An isoleucine near the N terminus of the target, a Tsi6 domain-containing protein from Gammaproteobacteria, lay where the VH and VL chains of an antibody Fv met its largely helical surface. All structures were predicted, and each outcome was computed from the modelled interface rather than measured.

Target sequence: MDAKIAVELVCASLLGEHSIPVKIRTRDRVTEEEVNELFLAIDFLIRHYREQDAVPKNLALAFVDIYAGFSVAEGFYSEDEIKRYEAIGITLQEKAYDLFEGV

Starting design: VH: QVQLVQSGAEVKKPGASVKVSCKASGYDFTVAAYNWMRQAPGQGLEWMGWIIPKISVTKYADKFQGRVTFTLDTSISTAYMELSRLRSDDTAVYYCARHPLLEMYLTYWGQGTLVTVSS VL: DVVMTQSPLSLPVTLGQPASISCRSSQSLQDDDGNNQLHWYLQKPGQSPQLLIYKGSNRYSGVPDRFSGSGSGTDFTLKISRVEAEDVGVYYCMQSLNFHLTFGQGTKLEIK

Modelled complex:
Amino acid sequence: MDAKIAVELVCASLLGEHSIPVKIRTRDRVTEEEVNELFLAIDFLIRHYREQDAVPKNLALAFVDIYAGFSVAEGFYSEDEIKRYEAIGITLQEKAYDLFEGV
Amino acid sequence: QVQLVQSGAEVKKPGASVKVSCKASGYDFTVAAYNWMRQAPGQGLEWMGWIIPKISVTKYADKFQGRVTFTLDTSISTAYMELSRLRSDDTAVYYCARHPLLEMYLTYWGQGTLVTVSS
Amino acid sequence: DVVMTQSPLSLPVTLGQPASISCRSSQSLQDDDGNNQLHWYLQKPGQSPQLLIYKGSNRYSGVPDRFSGSGSGTDFTLKISRVEAEDVGVYYCMQSLNFHLTFGQGTKLEIK
């Protein structure tokens, strides 16, 4: 795994016009494959940065608005879909803690 | 089911260009990387490079740098490889193949496209 | 650049007998996570390559259990416990370390 590629994948998934939060708001499909690839990229970066005191700023920025990006108004989706997106958001916040935790 | 379908065989003259298409179906086009390989008659496989649609990043093998271009049309789930300034030794079957973004083993292959370069 | 060397390049085998193909790399293929970035493909006559083994020893879905991969670092082996007629073709190892792909020269397996 290349750390530069993994950072770009996380940023593309969480920021910008084709990100998962944008797809949620525009009712575009968010596949389990896309979510799983995002989690794997973050898990690699957690291991990559474990012994380091710093991360790239663009990587840090990707996690700033996770709560808002994955919170969905009642009635916009089914109850099960809302729970799914909120669970993804919770998992991302847990991974962000692991990623930014000191040595 | 995951499927990669390539454009048909082409006959070209030296100095021309060729553009081979690779249409993907059965999965999210953007959660994969697309690789291009070629195989000259009776020879082994040669990697030409990859493109990652989600981040619009490409890597070209050094041998092809400056002659090959990878592009995409995400609206029709299609990857393209264009090879310019063709020579007779560019005669080969060209393959596209995909893998998951984080695993570099090629799981699905197109059927191949024969490109013949002759005078 | 990583150099991939297969042996033998030609492998005539009697039906029902075992076969073994070696792949050696000029440098270790183990990544930072301890995974061996070495994969095996079969190209049957007139077909596209198909994945058999990934990351040294993992059998891809639908691949018969007579195929197995072993080795680590720089030395890898593909074994077929009992060769069948459908196993005829060219076998390639491929390394994928650092997002760069390199194929071995290929091993042509034939029934004698």

Numbering is sequential along each chain rather than by an antibody scheme. Binder residues carry the prefix VH or VL, and unprefixed residues belong to the target.

In the starting design, that isoleucine, I5, was surrounded by VH W50, VH I55 and VL F99. From CDR-H3, VH L101 lay against L9 and E37, and VH L102 against M1, L40 and A41. Salt bridges joined VH K54 to E34 and VL D33 to R47.

VH I55->F, in CDR-H2, was expected to hurt binding severely relative to the starting design. The isoleucine had rested against I5, E8 and L9, whereas the phenylalanine design could not be placed reliably on the target. The ring may have been too bulky for this spot on the helix.

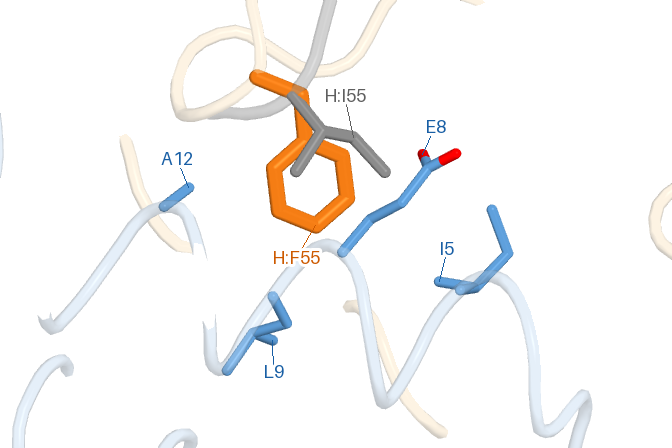
VH I55->F is shown with target I5, E8, L9 and A12, with the old side chain gray, the new one orange and target residues blue. The close-ups each come from a single predicted structure, whose polar contacts are dashed; the text follows the consensus of the predictions, so the two can differ.

A large loss in predicted binding also followed VH D28->N, in CDR-H1. The aspartate had been close to the like-charged E34, so a neutral amide might have seemed favorable. No dependable binding arrangement emerged, however, and the contacts did not explain the loss.

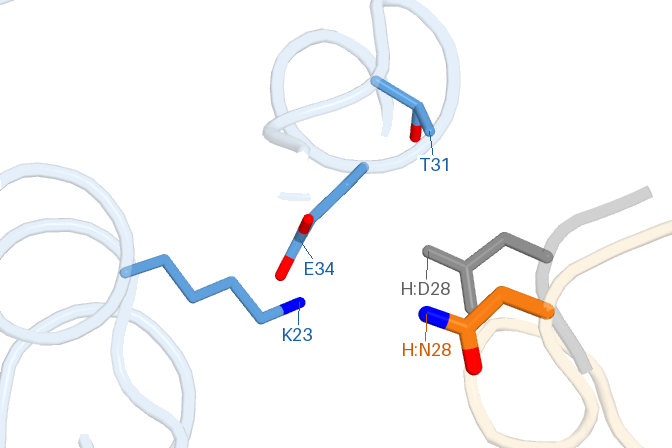
VH D28->N is shown with target K23, T31 and E34.

In CDR-H3, VH P100->H was expected to hurt. The proline had only grazed E37, and the placement of the histidine design was uncertain. Because proline restricts the backbone, its role may have been to shape the loop for the neighboring leucines.

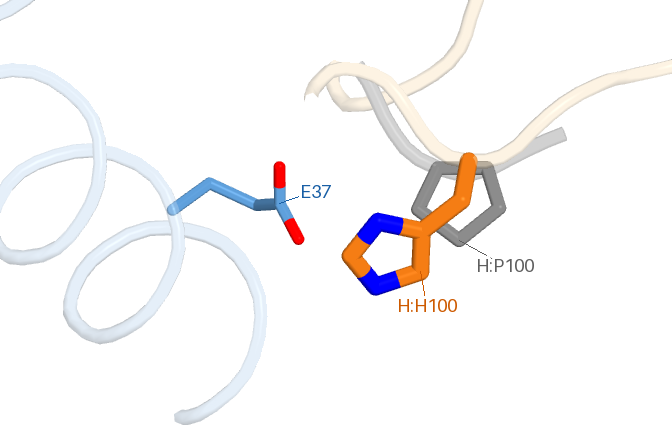
VH P100->H is shown with target E37.

VL D32->E, in CDR-L1, was expected to help, and this became the best design so far. The aspartate had made no consistent contact, while the glutamate lay against F44 and H48 and formed a hydrogen bond to H48. An extra methylene probably brought the same acidic group within reach of the histidine.

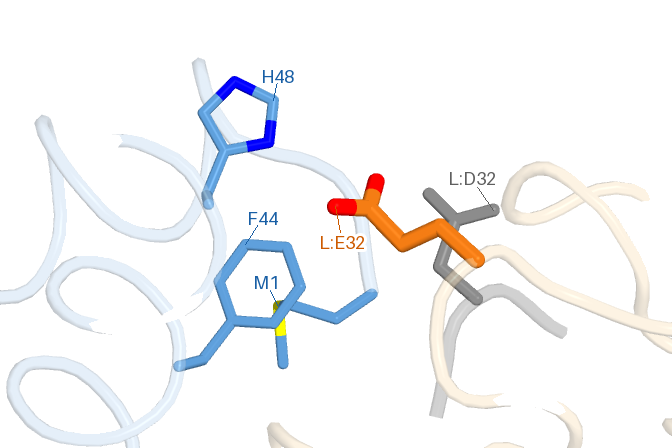
VL D32->E is shown with target M1, F44 and H48.

With VL E32 carried forward, VH V31->T in CDR-H1 was expected to hurt. Valine had fitted against E33, E34 and E37, but threonine only brushed E33 and E37, although VH L102 gained contact with E37. The two side chains are similar in shape, which suggested that a methyl suited the aliphatic stems of these glutamates better than a hydroxyl.

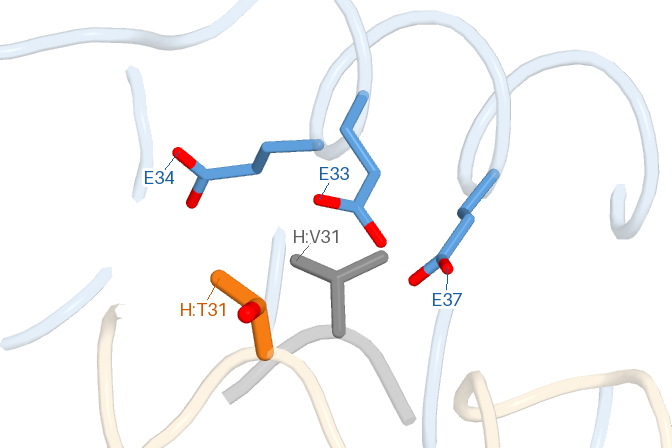
VH V31->T is shown with target E33, E34 and E37.

The CDR-L1 substitution VL D33->Y was expected to hurt as well. Tyrosine lay against F44 and R47 but gave up the salt bridge to R47, and the adjacent VL E32 lost both its F44 contact and its hydrogen bond to H48. The ring apparently did not compensate for the interactions it displaced.

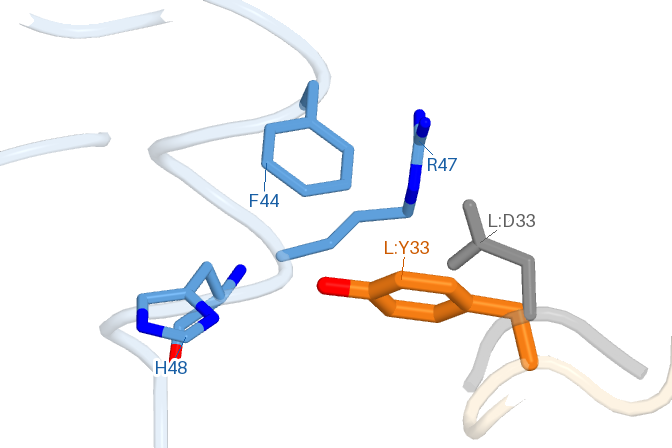
VL D33->Y is shown with target F44, R47 and H48.

VH I55->H was expected to hurt greatly. Where isoleucine had met I5, E8 and L9, histidine gave no trustworthy model of the complex. Together with the phenylalanine result, this suggested that a flat ring fitted poorly here, whatever its polarity.

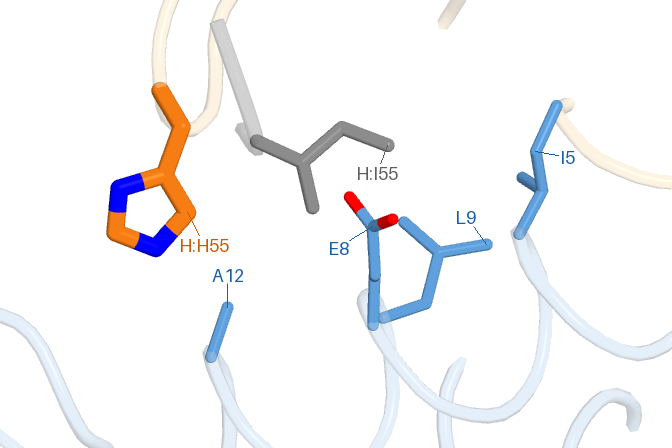
VH I55->H, laid onto the earlier design's pose, is shown with target I5, E8, L9 and A12.

Shortening the same side chain with VH I55->A was expected to hurt. Alanine retained contact with E8 but reached neither I5 nor L9, probably leaving their hydrophobic surface less well covered.

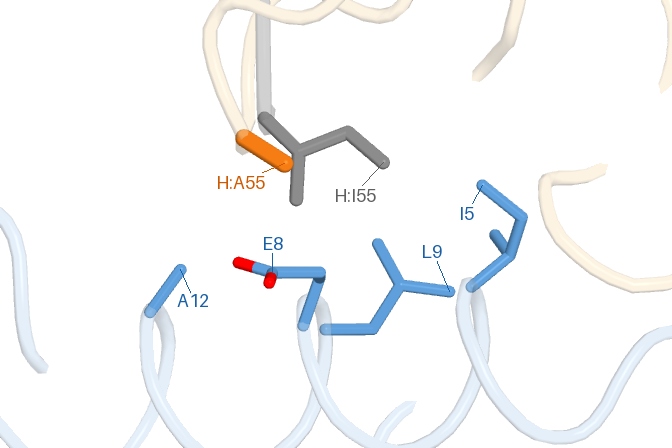
VH I55->A is shown with target I5, E8, L9 and A12.

The more conservative VH I55->V was also expected to hurt. Valine kept E8 and L9 but lost I5. Across the variants, this position appeared to need an aliphatic side chain of about isoleucine's size, with smaller residues tolerated better than rings.

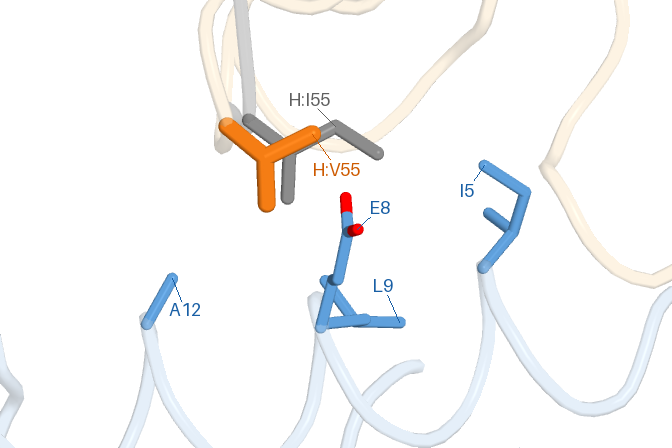
VH I55->V is shown with target I5, E8, L9 and A12.

In CDR-L3, VL F99->Y was expected to make little difference and was not retained. Both rings contacted M1, D2 and I5, so the added hydroxyl seemed neither to contribute nor to interfere.

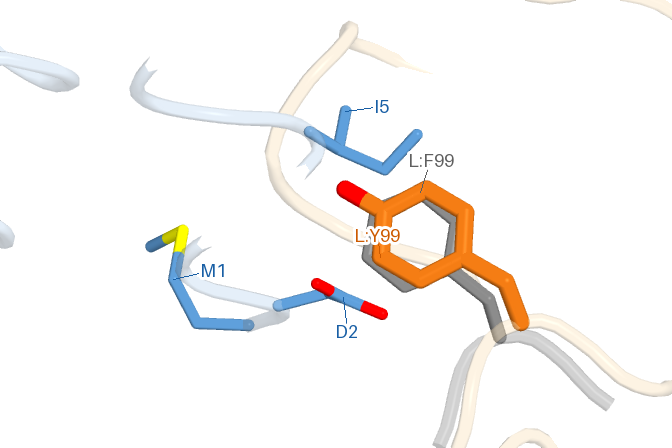
VL F99->Y is shown with target M1, D2 and I5.

VH I52->W, in CDR-H2, was expected to hurt. Isoleucine had made only marginal contact with I5, whereas tryptophan pressed against both I5 and L9. The added contact did not account for the outcome, though the indole may have been difficult to accommodate.

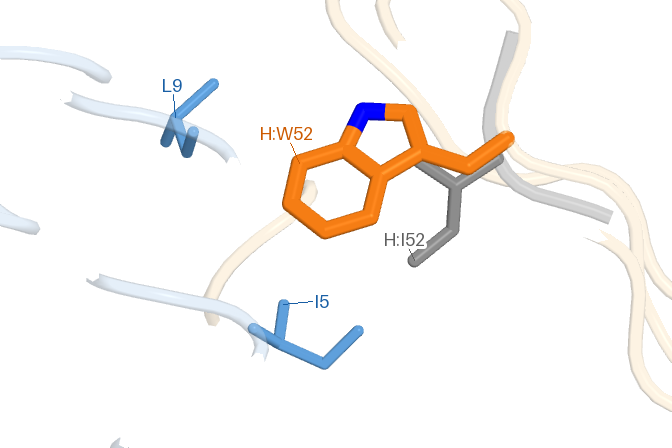
VH I52->W is shown with target I5 and L9.

Further along that loop, VH V57->K was expected to help, and it joined VL E32 in the best design so far. Valine had scarcely reached E8, while lysine lay along it and formed a salt bridge. VH K54 also gained contact with A12. A long, positively charged side chain probably suited this acidic point on the helix.

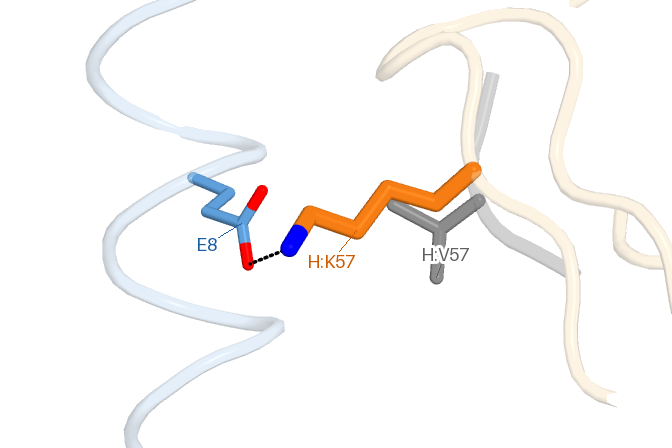
VH V57->K is shown with target E8.

Predicted binding was essentially unchanged by VH K54->L, also in CDR-H2, and the lysine was kept. Leucine preserved the contacts with L9 and A12 but lost S13 and the salt bridge to E34. It also removed a positive charge from beside K23, so the lost attraction and the relieved repulsion may have cancelled.

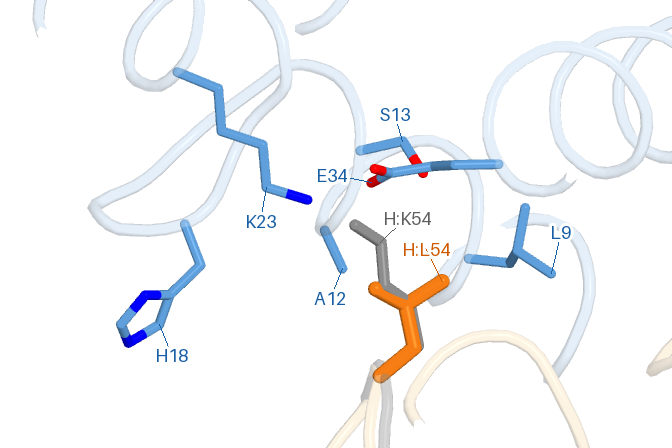
VH K54->L is shown with target L9, A12, S13, H18, K23 and E34.

VH K57->F was expected to hurt. Phenylalanine contacted I5 as well as E8 but could not form the salt bridge. Since lysine outperformed both valine and phenylalanine, charge pairing with E8 appeared to matter more here than hydrophobic surface.

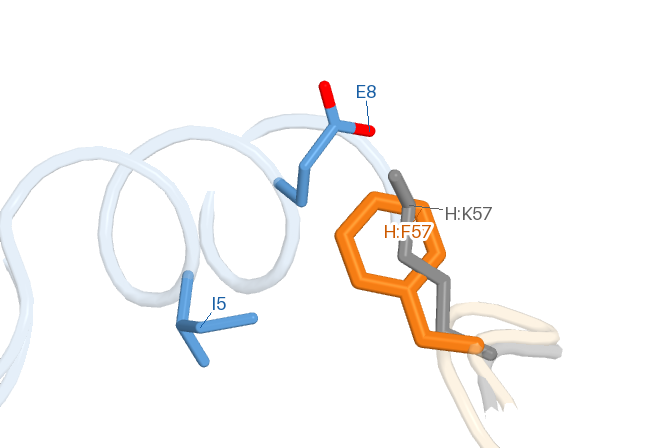
VH K57->F is shown with target I5 and E8.

Back in CDR-L1, VL D33->W was expected to hurt. Tryptophan exchanged the salt bridge to R47 for contact with F44, and VL E32 no longer rested against H48. As with tyrosine, the likely cost was a lost ion pair combined with a disturbed neighbor.

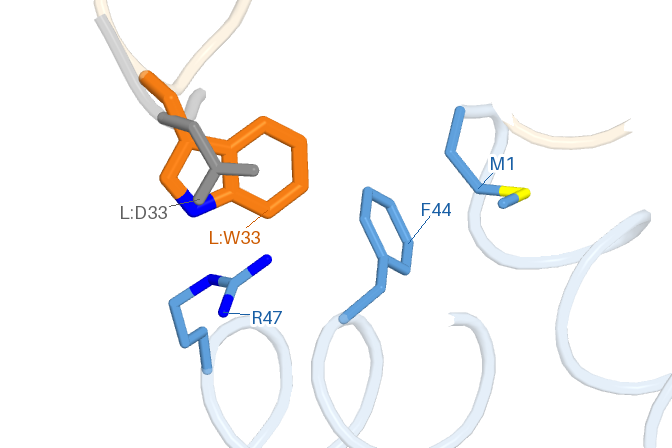
VL D33->W is shown with target M1, F44 and R47.

VH L102->M, in CDR-H3, was expected to help and was retained. Methionine kept the contacts with M1, L40 and A41, extended to E37 and F44, and formed a backbone hydrogen bond to E37. VH L101 also gained contact with E37, while VH I55 lost I5. The longer, unbranched side chain may have let the loop settle more closely against this helix.

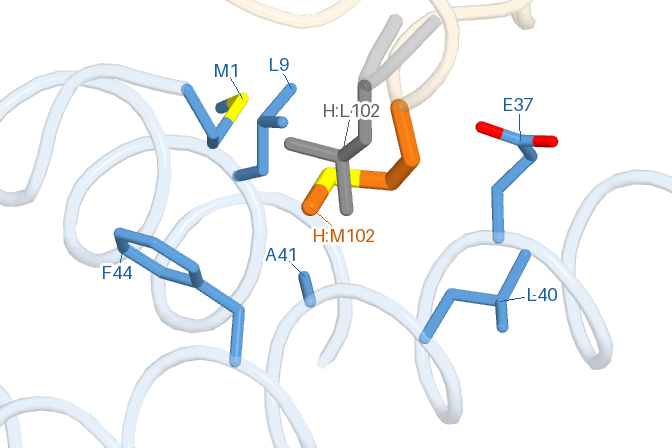
VH L102->M is shown with target M1, L9, E37, L40, A41 and F44.

The best design overall combined VH V57->K/VH L102->M/VL D32->E. Its interface was modelled with confidence, and it was predicted to bind far better than the starting design.

Final design: VH: QVQLVQSGAEVKKPGASVKVSCKASGYDFTVAAYNWMRQAPGQGLEWMGWIIPKISKTKYADKFQGRVTFTLDTSISTAYMELSRLRSDDTAVYYCARHPLMEMYLTYWGQGTLVTVSS VL: DVVMTQSPLSLPVTLGQPASISCRSSQSLQDEDGNNQLHWYLQKPGQSPQLLIYKGSNRYSGVPDRFSGSGSGTDFTLKISRVEAEDVGVYYCMQSLNFHLTFGQGTKLEIK

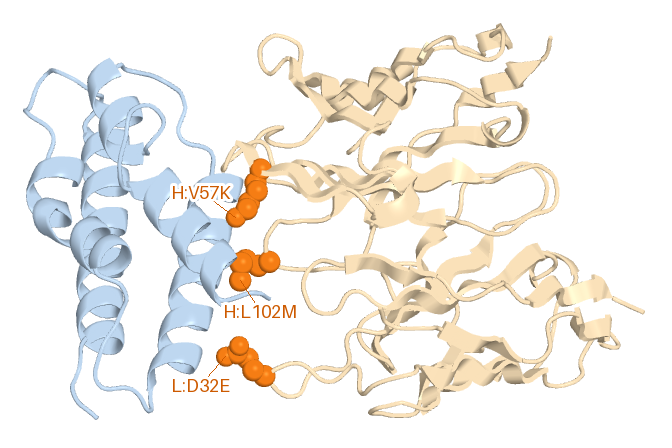
The whole final complex is shown with the target pale blue, the binder pale orange and the side chains that differ from the start as orange spheres.

Taken together, the predictions favored a closely fitted hydrophobic center flanked by complementary charges. At the center, they preferred isoleucine at VH 55 against E8 and L9, and methionine at VH 102 across L40, A41 and F44. VH L101 lay alongside, and I5 was covered by VH W50 and by either phenylalanine or tyrosine at VL 99. At the edges, they favored lysine at VH 57 for E8, aspartate at VL 33 for R47, a glutamate long enough to reach H48 at VL 32, and valine at VH 31 against E34 and E37. VH 54 accepted lysine or leucine.

The predictions disfavored rings or shorter side chains at VH 55, tryptophan at VH 52, threonine at VH 31, and aromatic residues in place of the salt bridges at VH 57 and VL 33. They also favored keeping VH D28 and VH P100, although each was compared with only one alternative and the contacts did not establish why.